# Side-chain changes in a minibinder against a TNase-like protein

The binder covered a surface made mostly of loops on a TNase-like domain-containing protein from an uncultured bacterium. A tyrosine, two adjacent prolines and a valine formed a largely nonpolar patch, with charged residues around it. All structures and outcomes here were computed, and none was confirmed by experiment.

Target sequence: MDGEKAVVTKVVDGDTIVVSLGGNNEQTVRLIGIDTPETVDPRRPVGCFGKEASNKAKELLSEKEIILQKDVSETDKYRRLLRYVFLPLPDGRILFANDYLVREGFAKVLTYPPDVKYNEQFRQAEREAREDNRGLWGKCK

Starting binder: MKKLRYFLVKGKLFVIVTDENGNNKAYVLNVGEDAEDNDVLKEYTGEPIEAVSEDEMKEITEEEYEELIKRLQ

Predicted structure:
């Protein structure tokens, strides 16, 4: 598995985490390709299922060792690292957090070229979530 | 060794090159109605462009890419 090892030190919301890269180097990571409903912007209504997405990301990732994989762009305009997030599980499997959150209905696909390595996979995951009325697709129509 | 993928996005052609270590670079060319004769592929260095919907981006084959480039010359 190609990528940079990191430890999650904080989950900000469903698509944003803070990680340690070692040596007291903390960075904010924005998960490429996905968008969770808004929970903290005072200018907008709280998005349906946003709290659930945030809680799921905390459950999955808080204090975990993860692997960060870059696409084309290093950072966004807010200087957050743009990464795919992979979580090794105790049983030896690896969970692709970006894909999981879409596939289980906690996030929608959000496509920003040229960071599109897994875009077709994420669109398929979103179709599956819609067809099965998972998460936000069952609760927010 | 290197892997290439090609995308049409709102009048731009992206060529994404994946090296042996999985690192990606992108090159972009304007192919829309406002394309100019001296437009060339340039390395894309910057922030991702604005979000696009499913029908605003299409992955194309190498053959489709080569055909497109021939028409622009």
């Amino acid at each position: 598995m190609d990528g940079e090892k990191a430890v999650v030190t904080k989950v900000v919301d469903g698509d944003t985490i803070v990680v340690s890269l070692g040596g007291n180097n903390e960075q904010t990571v924005r998960l490429i390709g996905i968008d969770t409903p808004e929970t903290v912007d005072p200018r907008r209504p709280v998005g349906c299922f946003g709290k659930e997405a945030s809680n799921k990301a905390k459950e999955l990732l808080s204090e975990k060792e993860i692997i960060l994989q870059k696409d084309v762009s290093e950072t966004d305009k807010y200087r957050r690292l743009l990464r795919y997030v992979f979580l090794p599980l105790p049983d030896g499997r690896i969970l692709f957090a970006n894909d999981y959150l879409v596939r289980e209905g906690f996030a929608k696909v959000l496509t920003y070229p040229p960071d599109v390595k897994y875009n077709e996979q994420f669109r398929q995951a979103e179709r599956e979530a819609r067809e099965d009325n998972r998460g936000l697709w069952g609760k927010c129509k | 060794m290197k892997k290439l993928r090609y995308f049409l996005v709102k009048g731009k052609l992206f060529v994404i090159v994946t090296d042996e270590n999985g690192n990606n670079k992108a090159y972009v060319l304007n192919v829309g109605e406002d394309a100019e004769d001296n437009d060339v592929l340039k390395e894309y260095t910057g922030e991702p462009i604005e979000a696009v919907s499913e029908d605003e981006m299409k992955e194309i084959t190498e053959e489709e890419y080569e055909e497109l480039i021939k028409r622009l010359q």

The binder's strands placed F7, V9, F14, I16, A26 and Y44 over target P113, P114 and V116. Binder loop residues I49 and V52 made backbone hydrogen bonds to target P113 and T111. This design was the first baseline.

## I16Y + P48E + V52I

Predicted binding was far weaker with I16Y + P48E + V52I. The binder moved to a different pose, and all three positions lost steady contact, including the backbone bond to target T111. Extra bulk or the new charge may have displaced it, but no change was isolated.

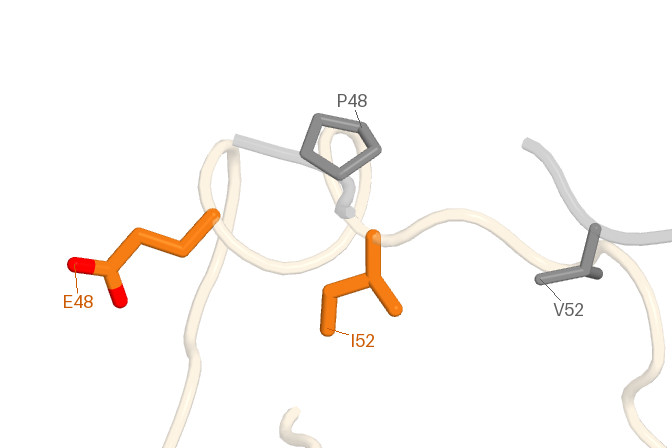
P48E and V52I, with the old binder laid onto the new pose, old side chains gray, new ones orange, and no target residue (otherwise blue) near enough to draw. These views use one predicted model apiece and draw its polar contacts as dashes; the text follows the consensus of the predictions, so the two can differ.

## N24V + I49D

N24V + I49D left predicted binding about the same and was not kept. Valine still met target V72 but could not hydrogen-bond to target D71. Aspartate lost the backbone bond and packing at target P113. Both bonds therefore appeared dispensable in this combination.

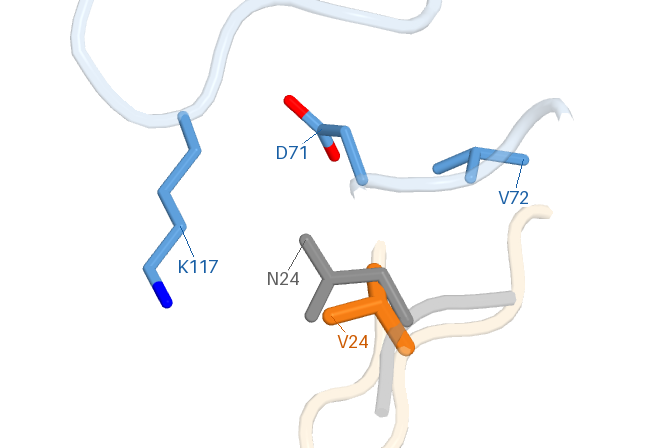
N24V beside target D71, V72 and K117.

## A26K + V52M

A26K + V52M made predicted binding far weaker, and the binder could not be placed reliably. Alanine had rested against target V72 and P114, and valine against target T111 and P113. The longer replacements may not have fitted.

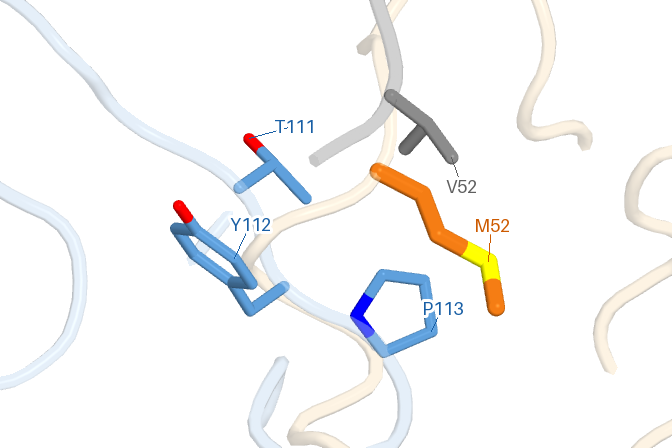
V52M, overlaid on the baseline pose, with target T111, Y112 and P113.

## R5F + N24M + E54Q

For R5F + N24M + E54Q, predicted binding was much weaker, with an uncertain pose. The original side chains had hydrogen-bonded to the target's K117 backbone and D71, and formed a salt bridge with its R127. Removing these polar links together plausibly cost too much.

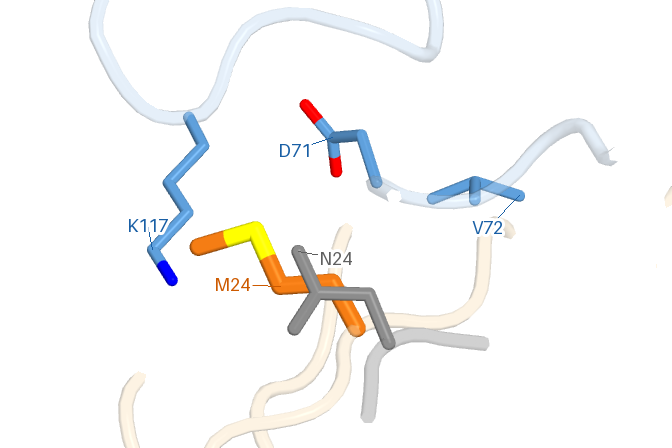
N24M, overlaid on the baseline pose, with target D71, V72 and K117.

## R5K + N24E

The candidate R5K + N24E was predicted to bind far more weakly. Lysine lost arginine's hydrogen bond to the target K117 backbone, while glutamate met that residue but brought negative charge close to target D71. Binder I16 and M57 also lost contacts, although F7 gained some. Repulsion and the missing bond could both have contributed.

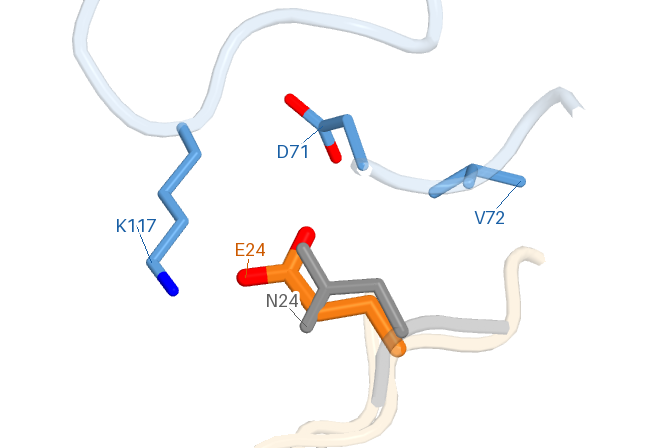
N24E beside target D71, V72 and K117.

## E54Q + M57S

Predicted binding weakened sharply under E54Q + M57S, and no dependable pose emerged. Glutamine removed the charge that had paired with target R127. Serine was probably too small to replace methionine against target T111, V116 and N119.

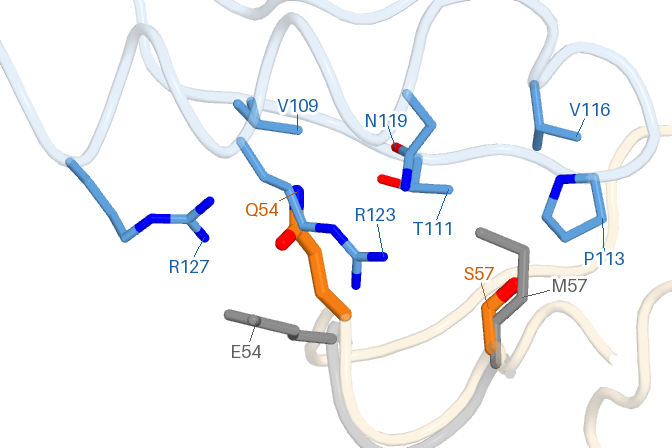
M57S and E54Q, overlaid on the baseline pose, with target residues including T111, V116, N119 and R127.

## N24L + P48V

With N24L + P48V, predicted binding was stronger, and this candidate became the baseline. Leucine exchanged the hydrogen bond to target D71 for packing against target D71 and V72. Valine gave up proline's contacts with target S73, L82 and Y112. Binder E47 also left target K77, and binder I49 lost its hold on target P113. These contacts, mostly losses, did not explain the gain.

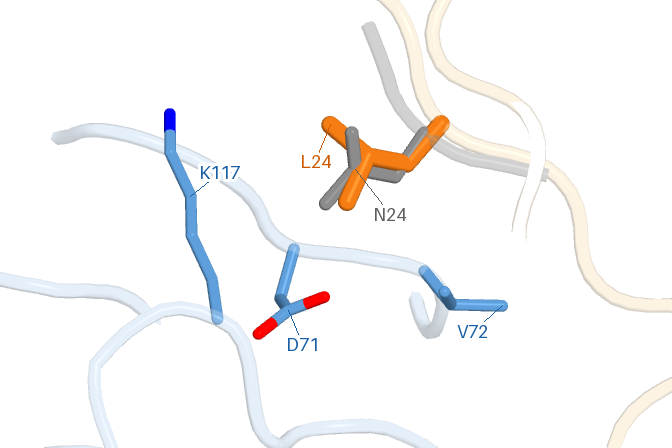
N24L beside target D71, V72 and K117.

## K25R + Y44F + E54Q

K25R + Y44F + E54Q gave far weaker predicted binding and an unresolved pose. Lysine had only grazed the target, whereas tyrosine had lain against target V72 and P114. Losing its hydroxyl, or the glutamate's charge beside target R127, may have mattered.

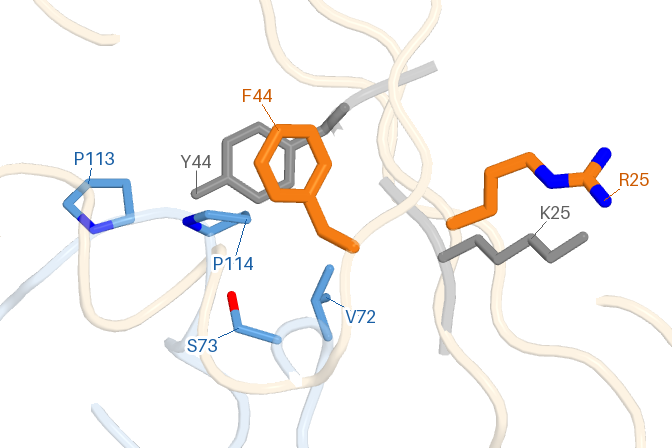
Y44F and K25R, overlaid on the baseline pose, with target V72, S73, P113 and P114.

## L24N + D37A

Predicted binding was essentially unchanged by L24N + D37A, so the baseline kept L24. Asparagine restored the hydrogen bond to target D71, and binder position 37 had no steady contact before or after. This cautioned against crediting leucine alone for the earlier gain.

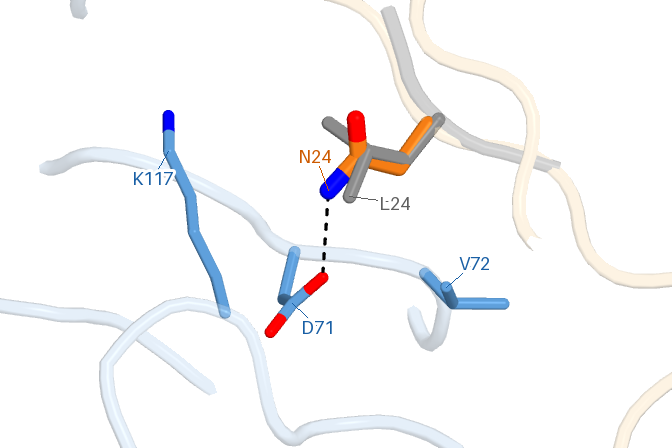
L24N beside target D71, V72 and K117.

## I49F + A51N

I49F + A51N weakened predicted binding greatly. Local contacts increased: phenylalanine met target P113, and asparagine added target L110 and a hydrogen bond to the target T111 backbone. Elsewhere, binder R5, I16 and E54 lost their links to target K117, P114 and R127, respectively. The local gains may have come at the expense of the wider fit.

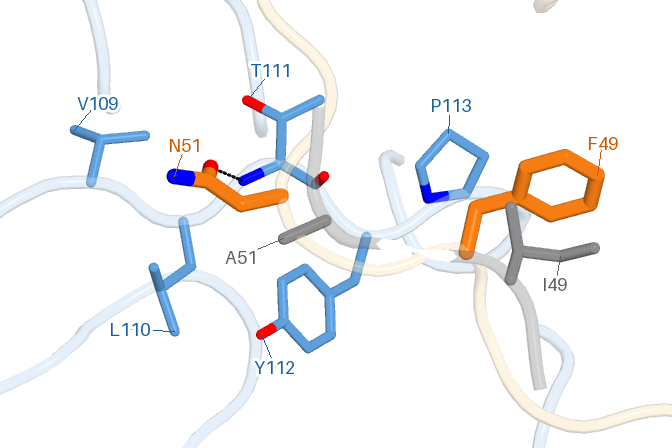
A51N and I49F beside target V109 through P113.

## F14Y + I16V + K25L

Far weaker predicted binding followed F14Y + I16V + K25L, with no trustworthy placement. Phenylalanine had covered target P113 and P114, and isoleucine had also met the latter. Adding a hydroxyl and shortening a neighbor might have spoiled this nonpolar fit, though K25L could not be excluded.

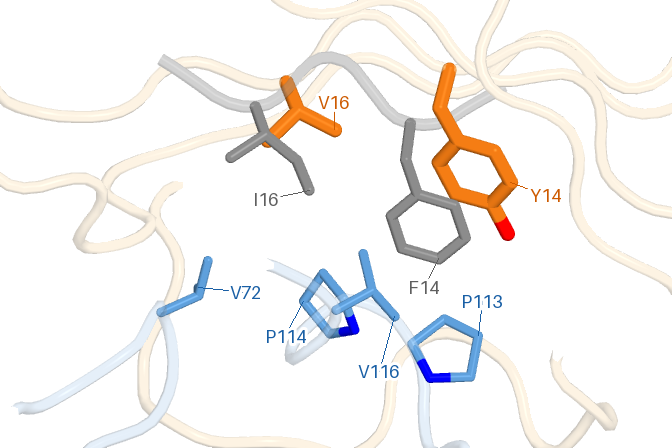
F14Y and I16V, overlaid on the baseline pose, with target V72, P113, P114 and V116.

## N21Q + A51V

Binding was predicted to be much weaker for N21Q + A51V, and the pose was uncertain. Asparagine had only brushed target D2, while alanine had sat against target Y112. Crowding of that ring by the branched valine was one possible cause.

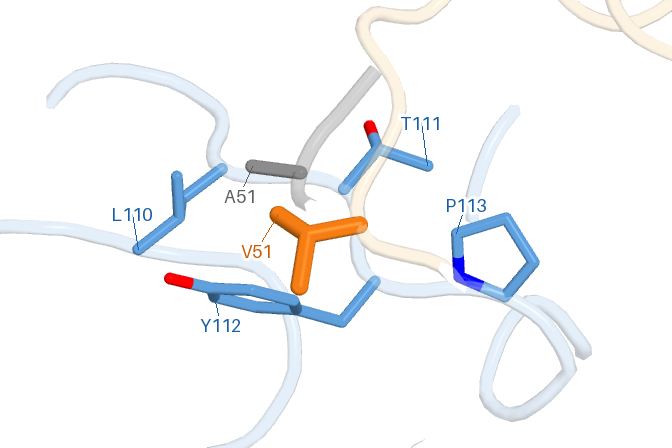
A51V, overlaid on the baseline pose, with target L110 through P113.

## V9M + L24D

V9M + L24D left predicted binding far weaker, without a reliable complex. In the baseline pose, aspartate would have put a like charge near target D71, as glutamate had earlier. Methionine may also have been too long for valine's place against target P113.

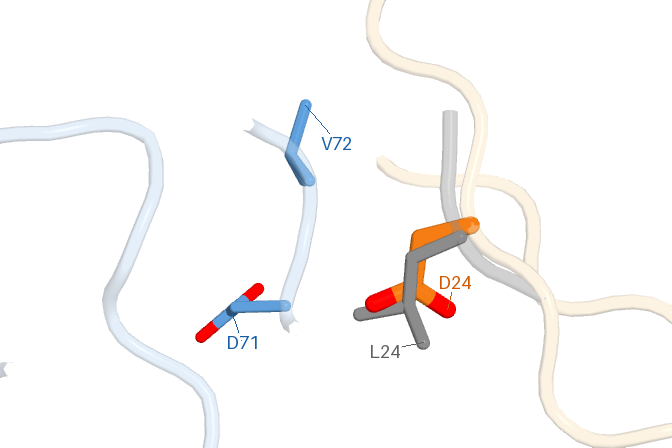
L24D, overlaid on the baseline pose, with target D71 and V72.

## A26L + E54Y

Under A26L + E54Y, predicted binding was much weaker and the binder's position unclear. Like lysine before it, leucine may have overfilled alanine's space against target V72 and P114. Tyrosine could not supply glutamate's salt bridge to target R127.

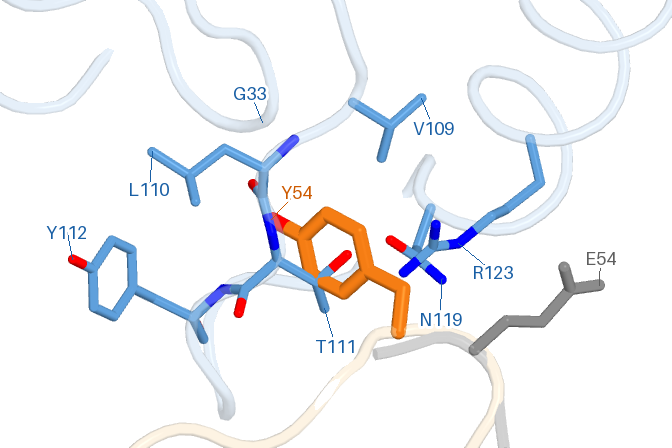
E54Y, overlaid on the baseline pose, with target residues including T111, N119 and R123.

## V9M + A51L + E54D

The candidate V9M + A51L + E54D had far weaker predicted binding. It adopted another pose, in which these positions no longer held target P113, Y112 or the two arginines. Keeping an acid at binder position 54 was not enough, perhaps because it was shorter or because the other two side chains were larger.

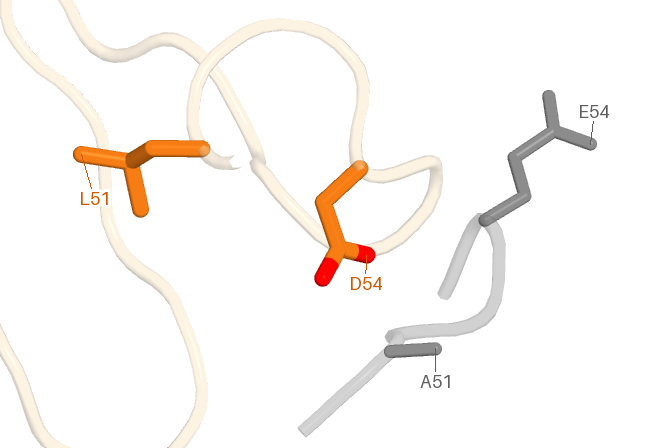
A51L and E54D, with the old binder laid onto the new pose and no target residue near enough to draw.

## F7Y + E50K + V52T

Predicted binding became far weaker with F7Y + E50K + V52T, and the pose was unreliable. Tyrosine and threonine added hydroxyls where nonpolar side chains had met target V116 and P113, and such groups are costly to bury without partners. The charge reversal, at a position only lightly in contact, may also have contributed.

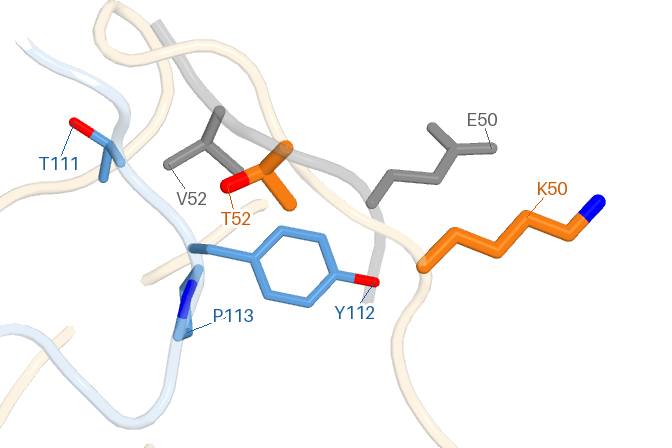
V52T and E50K beside target T111, Y112 and P113.

## V48P + I49M + M57I

V48P + I49M + M57I made predicted binding stronger and was carried forward. Proline regained target L82 and Y112, and methionine restored packing and the backbone bond at target P113. Binder E47 now met target D76 and K77, and binder E50 formed a salt bridge with that lysine.

Isoleucine at position 57 made only light contact. Binder F14 lost target P113, binder I16 lost target P114, and the salt bridge to target R127 disappeared. A better-seated loop plausibly outweighed these losses, but no single change could be credited.

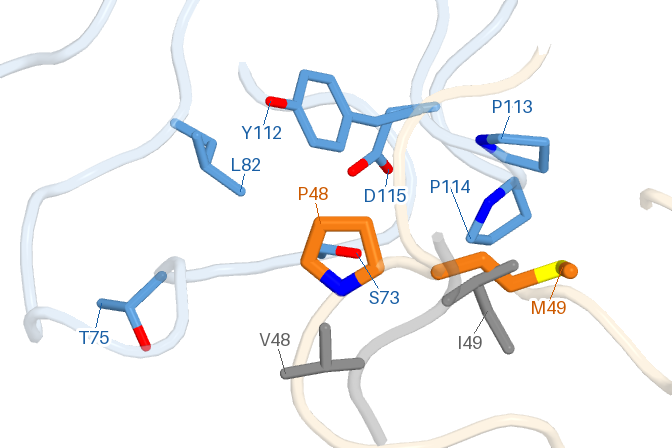
V48P and I49M, with the old binder laid onto the new pose, near target residues including L82, Y112 and P113.

## N24L + I49M + M57I: the net changes

That last candidate was the best overall, with far stronger predicted binding than the start.

Final binder: MKKLRYFLVKGKLFVIVTDENGNLKAYVLNVGEDAEDNDVLKEYTGEPMEAVSEDEIKEITEEEYEELIKRLQ

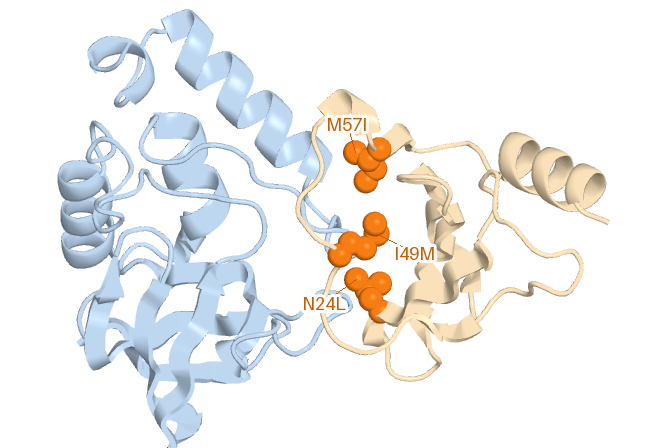
The final complex, with the target pale blue, the binder pale orange and side chains differing from the start as orange spheres.

## What the target wants from a binder

The predictions favored a largely nonpolar face over target P113, P114 and V116, built from the binder's aromatic F7, F14 and Y44 and its small V9 and A26. Beside it, they favored a loop with backbone bonds from binder M49 and V52 to target P113 and T111, and compact binder P48 and A51 against target Y112.

Polar links completed the modelled interface. Binder R5 bonded to the backbone of target V116 and K117, while binder E50 and E54 paired with target K77 and R123. Near target D71, binder position 24 accepted uncharged leucine, valine or asparagine.

The predictions disfavored candidates with an acid at binder position 24, larger side chains at 9, 26, 51 or 52, added hydroxyls on the nonpolar face, or any tested replacement of R5 or E54. Every candidate combined changes, so these are patterns to avoid whose individual effects remain untested.